The binder covered a strongly basic surface of an ASCH domain-containing protein, where the N-terminal residues and a few stretches of strand lie among loops rich in arginine and lysine. Nothing here was measured: the complexes were predicted, and each effect on binding was inferred from a computed assessment of the interface.

Target sequence: MLIKLEVLEKIKSGEITLQFRRWRRRTVKAGGTLKTKVGVLQIGAITPIRAEDVTDTDARRAGFRDVADFLVWLDTMKQGELDRIEVSYKGE

Starting minibinder, 76 residues: SLEEMRSILRELEENPNKQLSNDEYAEMMFVFIREYKKQLKKHGGIAPPEYREVFERFRDDYMSEYSDKEIQEMLQ

Co-folded model of the target and the binder:
């Protein structure tokens, strides 16, 4: 799973606890881990979701201001099935 | 080279359960960006179809957090 460095830092700090992906191929598994430059991330549940079911709370957990901000970002991404991915920092 | 790009895709497709690090995916992406950019420069902004095919497969399967605009900026 590719994650930008500024996002990795926010996951490490606890500011970000969700990621959203429109992907044809999942590159992490639910309950697995991901080694990164900032340390090891814990991957929680991976849940299929419709864009209209994303809440303001979930959008803020992913680092967006609200759902409207999230949807603007989502419109810049290619089409596909949307996954809601729980992420947390496990340790260095 | 095209052989590098094809070899990366083959390994990923043959080992779908292998867990790779964020850095390993970033290194793979660097190979694809480097090679495709080289072909665009060599051929006046139009890559050969075989390079485009493998680049688009990697892009579509493994670069889901990047918009088309961001990818285009990487190729400049």
């Amino acid at each position: 799973m590719l994650i930008k460095l500024e996002v990795l830092e926010k996951i490490k700090s606890g500011e970000i606890t969700l990621q959203f992906r429109r992907w044809r191929r999942r590159t992490v598994k639910a309950g697995g881990t991901l080694k990164t430059k900032v340390g090891v991330l814990q991957i929680g549940a991976i849940t299929p979701i419709r864009a209209e079911d994303v809440t303001d709370t979930d959008a803020r957990r992913a680092g967006f201001r609200d759902v409207a901000d999230f949807l603007v970002w989502l419109d810049t991404m290619k089409q596909g099935e949307l996954d809601r991915i729980e992420v947390s920092y496990k340790g260095e | 080279s095209l052989e590098e790009m094809r070899s990366i895709l083959r390994e990923l497709e043959e080992n779908p359960n292998k867990q790779l690090s964020n850095d390993e995916y970033a290194e793979m992406m660097f190979v694809f960006i480097r090679e495709y950019k080289k072909q665009l420069k060599k051929h006046g902004g139009i890559a050969p179809p075989e390079y485009r095919e493998v680049f688009e497969r990697f892009r579509d399967d493994y670069m889901s957090e990047y918009s088309d605009k961001e990818i285009q900026e990487m190729l400049q």

From the binder's second helix, Asn22 hydrogen-bonded to the backbone of target Met1 and Lys35, while Tyr25 lay against target Met1, Leu2 and Thr27. In the third helix, Asp60 and Asp61 paired with target Arg24, and Asp61 and Tyr62 engaged target Arg25. The following binder loop ran past target Trp23, Arg21 and Lys4.

The first design, Ser64→Trp/Glu65→Trp, was predicted to destabilize the complex severely. In that loop, Ser64 had rested on target Trp23, and Glu65 on target Leu2 and Arg21. The mutant could not be placed reliably, so its contacts are unknown. Two adjacent indoles may have been too bulky, and the starting sequence remained the working design.

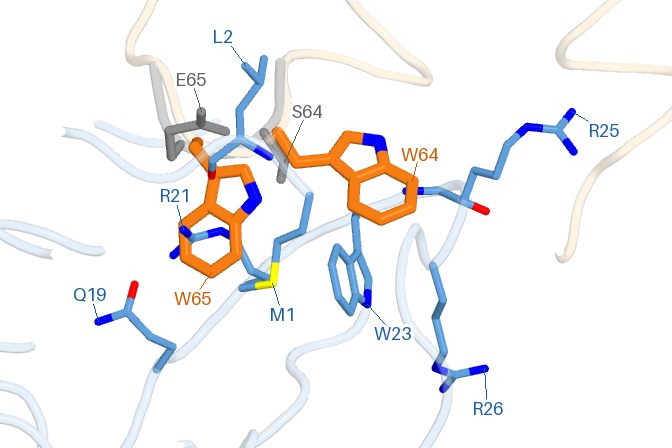
Ser64→Trp/Glu65→Trp laid onto the earlier pose, with old side chains gray, new ones orange and target residues, including Leu2, Arg21 and Trp23, blue. Each close-up shows one of several predicted models, with close polar atoms joined by dashes; the text goes by what most predictions agree on, which may be fewer bonds.

Ser64→Asp was predicted to boost binding and was carried forward. The aspartate still lay against target Trp23, while neighboring Glu65 left target Leu2 and hydrogen-bonded to the backbone of target Ile3 and Lys4. A small acid plausibly suited the basic surroundings and helped the loop settle.

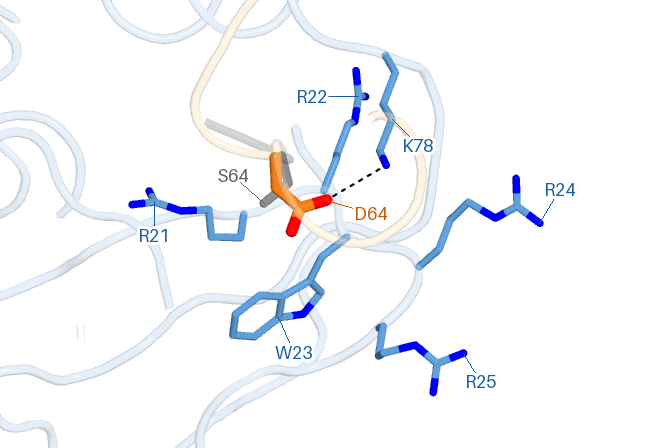
Ser64→Asp among target Arg21, Trp23, Arg24, Arg25 and Lys78.

With Tyr25→Val/Glu65→Ile, predicted binding was weaker. Val25 reached only target Leu2, giving up Met1 and Thr27. Ile65 lay against target Leu2, Lys4 and Arg21 but lacked the glutamate's hydrogen bonds. Either loss could have been responsible, and neither mutation was kept.

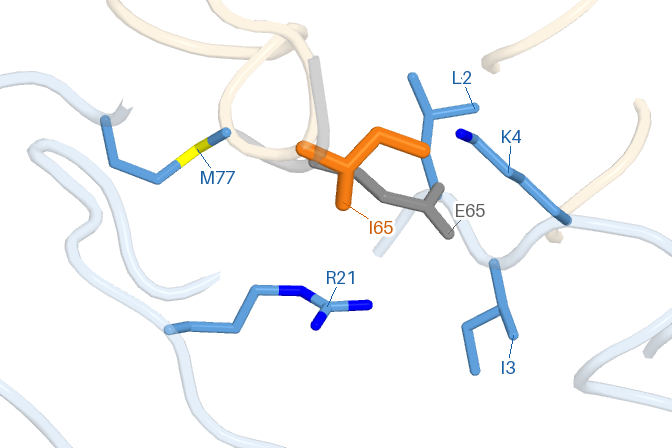
Glu65→Ile beside target Leu2, Ile3, Lys4 and Arg21.

Lys18→Glu left predicted binding essentially unchanged and was not adopted. This position, in the loop before the binder's second helix, made no lasting target contact with either charge.

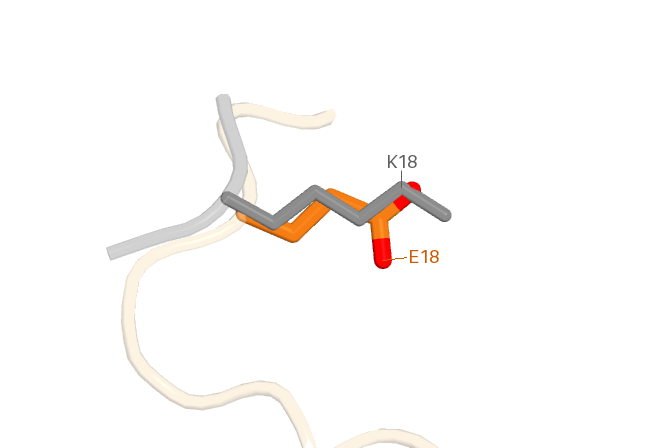
Lys18→Glu, with no target residue near enough to be drawn.

Asp23→Glu/Ala26→Glu, both in the second helix, was predicted to stabilize the complex and became the working design. Ala26 had only grazed target Leu2, whereas Glu26 leaned on it and formed a salt bridge with target Lys37. Glu23 still touched that lysine but lost the bridge Asp23 had made. The ion pair thus moved one helical turn, to a side chain whose methylenes could also cover the leucine, which may explain the gain.

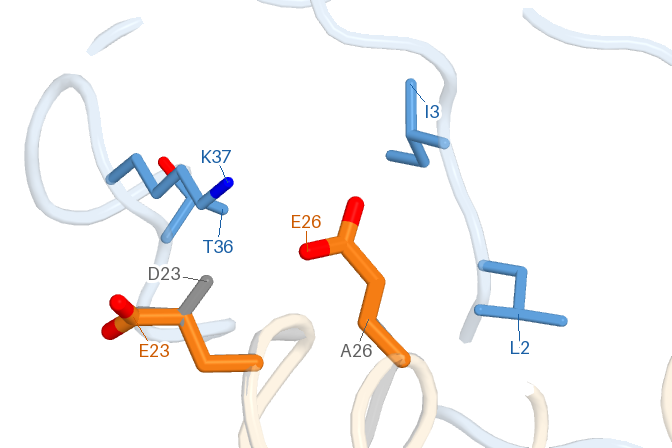
Asp23→Glu/Ala26→Glu near target Leu2, Ile3, Thr36 and Lys37.

Tyr25→Leu/Met29→Ile was predicted to diminish binding and was dropped. Leu25 held on to target Met1 and Leu2 but fell short of Thr27, while position 29, one turn along the helix, merely brushed Leu2 before and after. Binder Asn22 gained a hydrogen bond to the target Ile3 backbone as Glu65 lost its own. As with valine, the missing reach of the tyrosine was a plausible cause.

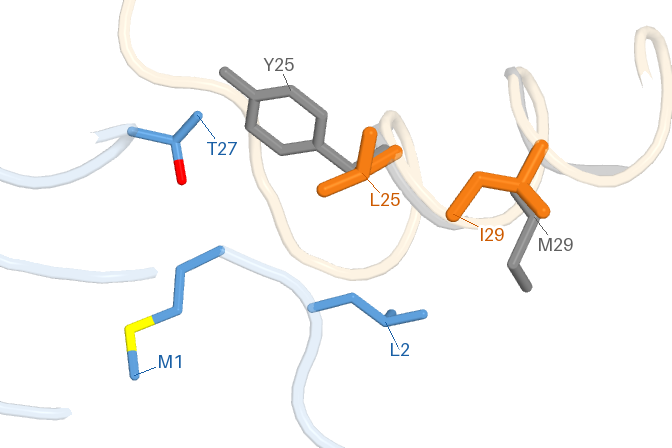
Tyr25→Leu/Met29→Ile with target Met1, Leu2 and Thr27.

After Ser21→Gln, predicted binding was much weaker, so the serine stayed. Sitting just before the second helix, it had touched target Lys35; glutamine kept that contact and added a hydrogen bond to the lysine's backbone. Across the interface, binder Asp64 exchanged its salt bridge with target Arg21 for one with Lys78. That shift may have mattered, but the local contacts did not explain so large a loss.

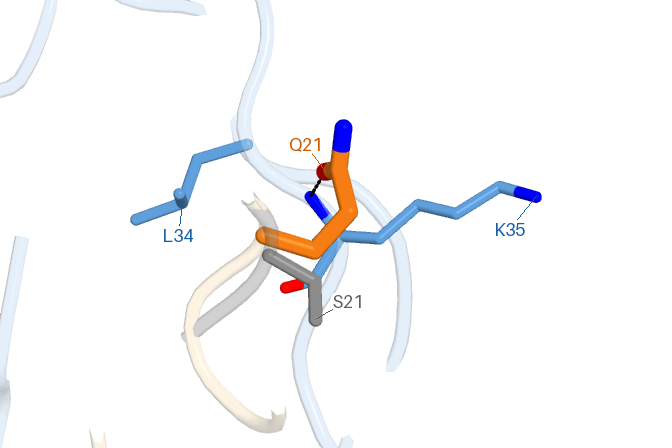
Ser21→Gln next to target Leu34 and Lys35.

Lys18→Glu, tried again on the current working design, made no appreciable difference to predicted binding. Once more neither side chain engaged the target steadily, and the lysine was retained.

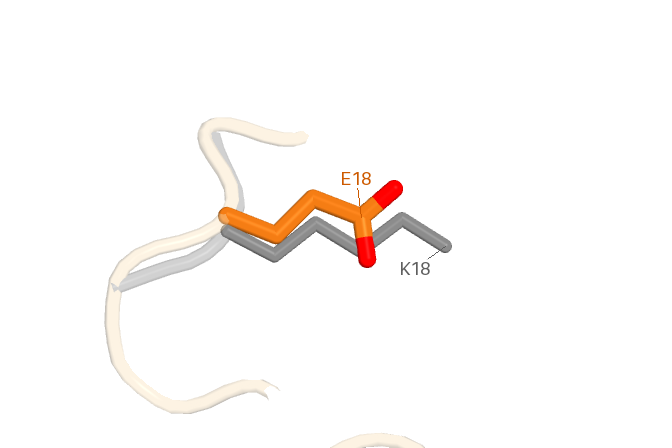
The Lys18→Glu site, with no target residue within drawing distance.

Lys38→Tyr/Glu65→Val gave stronger predicted binding, and both mutations were carried forward. Position 38, in the second helix, had no steady target contact in either form. Val65 gave up the glutamate's hydrogen bonds to the target backbone and its salt bridge with target Arg21, and nestled against Leu2, Lys4 and Arg21. A compact nonpolar group may suit the leucine and the aliphatic stems of those basic residues, although an indirect contribution from Tyr38 cannot be excluded. Isoleucine had made the same contacts, so that earlier design may have suffered mainly from losing Tyr25.

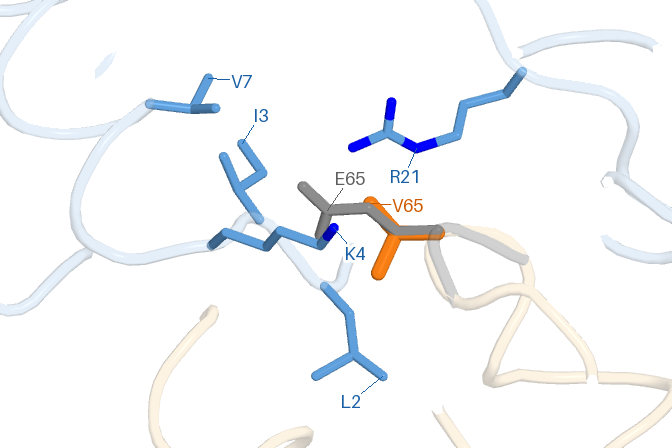
Glu65→Val among target Leu2, Ile3, Lys4, Val7 and Arg21.

On this background, Lys18→Glu was predicted to diminish binding sharply and was rejected. Position 18 still had no persistent partner on the target, but binder Glu26 lost its salt bridge to target Lys37. The contacts offered no clear reason why a previously neutral mutation should cost so much.

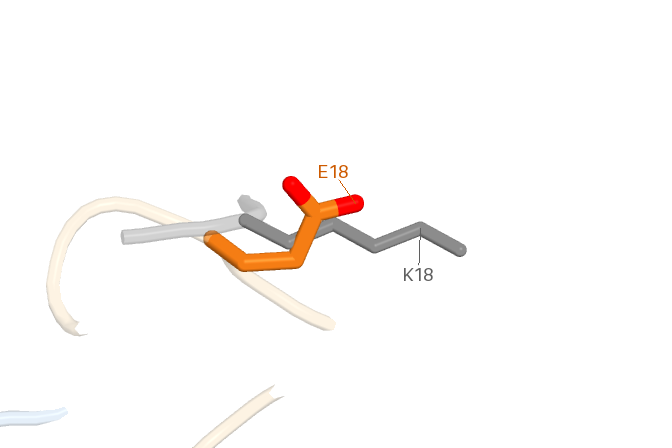
Lys18→Glu in close-up, with no target residue close enough to appear.

Asn17→Glu/Val65→Gly was predicted to destabilize the complex, leaving the working design as it was. In the loop before the second helix, Glu17 turned a glancing contact with target Lys29 into a salt bridge. Gly65, however, only skimmed target Lys4, Arg21 and Met77, and binder Met29 and Tyr66 took up contact with target Leu2. The new ion pair apparently could not make up for the lost valine packing or a more flexible loop.

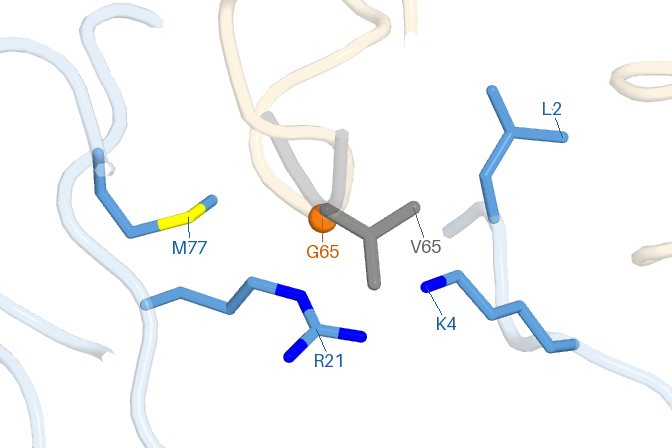
Val65→Gly with target Leu2, Lys4, Arg21 and Met77.

For Gln19→Glu/Glu23→Asp, predicted binding stayed about level, and the pair was not kept. Loop residue 19 lost its faint contacts with target Lys29 and Thr33, while Asp23 regained the salt bridge to target Lys37. Either acid seemed acceptable at position 23, hinting that Glu26 had mattered more in the earlier pair.

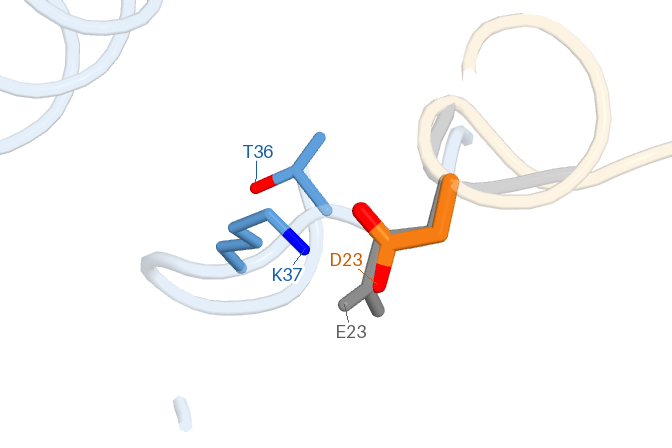
Glu23→Asp beside target Thr36 and Lys37.

The reversion Asp64→Ser was predicted to destabilize the complex greatly. Asp64 had formed a salt bridge with target Arg21 and rested on Trp23. Serine replaced both with a hydrogen bond to the target Arg22 backbone, and binder Ser67 came away from target Thr76. This single mutation supported the idea that the carboxylate anchors the loop, and the aspartate stayed.

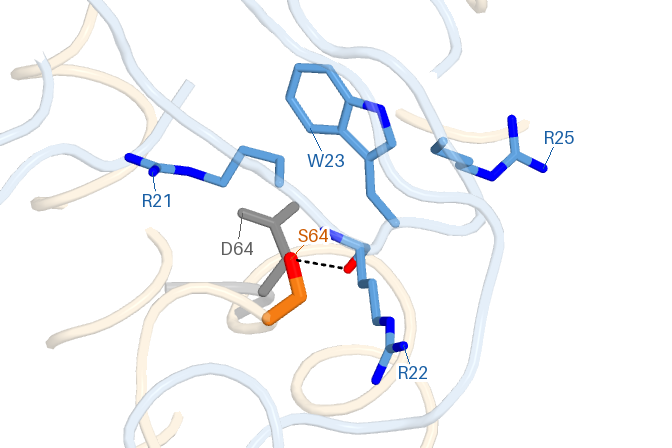
Asp64→Ser near target Arg21, Arg22, Trp23 and Arg25.

Ser21→Arg weakened predicted binding and was discarded. Arginine touched target Lys35 just as serine had, so the contacts alone gave no explanation. Positive charge beside a lysine may be unfavorable, but neutral glutamine had also fared badly, and a preference for a small residue would fit both results.

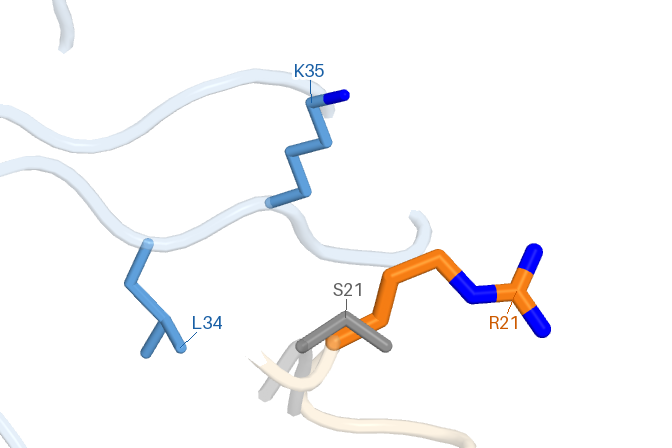
Ser21→Arg alongside target Leu34 and Lys35.

Tyr25→Gln/Glu26→Val was predicted to diminish binding, and neither mutation was retained. Gln25 touched target Met1 and Leu2 and hydrogen-bonded to the Met1 backbone, but like valine and leucine it missed Thr27. Val26 lost the salt bridge to target Lys37 and scarcely reached Leu2. The helix had given up both packing and charge pairing, whose effects could not be separated.

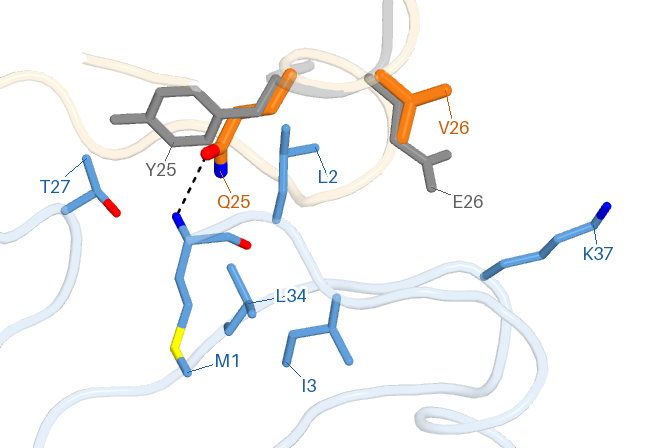
Tyr25→Gln/Glu26→Val with target Met1, Leu2, Thr27 and Lys37.

With Arg59→Lys/Val65→Gly, predicted binding was weaker, and the working design stood. Arg59, in the third helix, had placed a positive charge near target Lys78, whereas Lys59 made no steady contact. Gly65 again lost the valine's packing on target Leu2, Lys4 and Arg21, with binder Met29 and Tyr66 settling on Leu2. Glycine was the common factor in two weakened designs, making it the likelier cause.

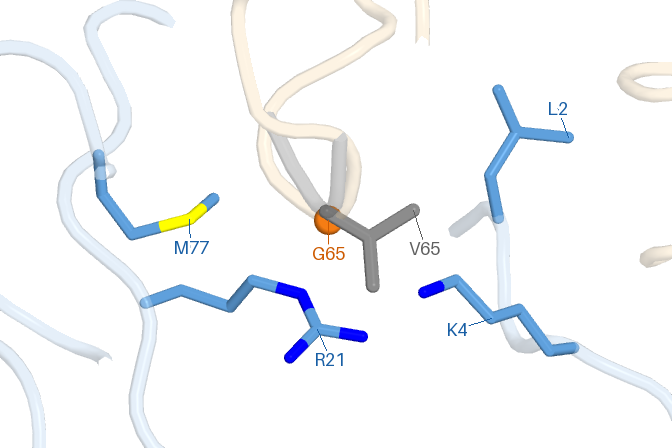
Val65→Gly and the nearby target residues Leu2, Lys4, Arg21 and Met77.

The best design overall carried Asp23→Glu/Ala26→Glu/Lys38→Tyr/Ser64→Asp/Glu65→Val. Its predicted binding was far stronger than that of the starting minibinder, and its interface was modelled with confidence.

Final sequence: SLEEMRSILRELEENPNKQLSNEEYEEMMFVFIREYKYQLKKHGGIAPPEYREVFERFRDDYMDVYSDKEIQEMLQ

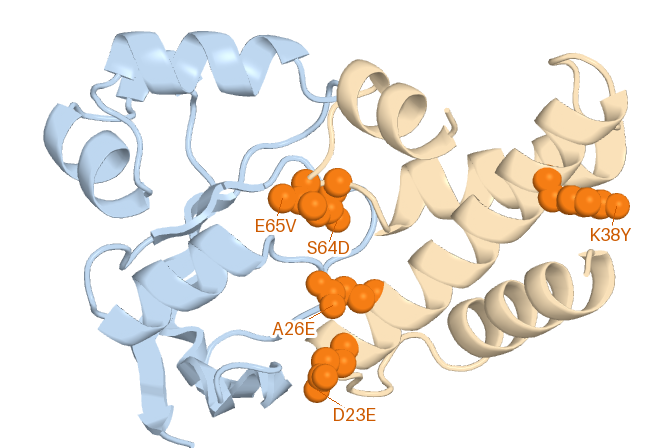
The final complex, with the target pale blue, the binder pale orange and side chains that differ from the start as orange spheres.

Against this target, the predictions favor well-placed acids around a small nonpolar contact centered on target Leu2. The clearest case is aspartate at binder position 64, against target Arg21 and Trp23, which was tested alone in both directions. Paired mutations support a tyrosine at 25 spanning target Met1, Leu2 and Thr27, a glutamate at 26 reaching Leu2 and Lys37, and a compact hydrophobic residue such as valine at 65. Position 23 appears to accept either acid, and position 21 favors serine. The binder's Asn22, Asp61 and Tyr62 also line the final interface, as do Asp68 and Glu70, paired with target Lys78 and Lys4 respectively, but none of these was varied.

The predictions argue against long side chains at binder position 21, smaller replacements for Tyr25, glycine at 65 and tryptophans at both 64 and 65. Nor do they favor adding negative charge indiscriminately: glutamate at 18, with no partner on the target, was neutral at best, and a new salt bridge or hydrogen bond did not rescue the designs that gave up the packing of Val65 or Tyr25.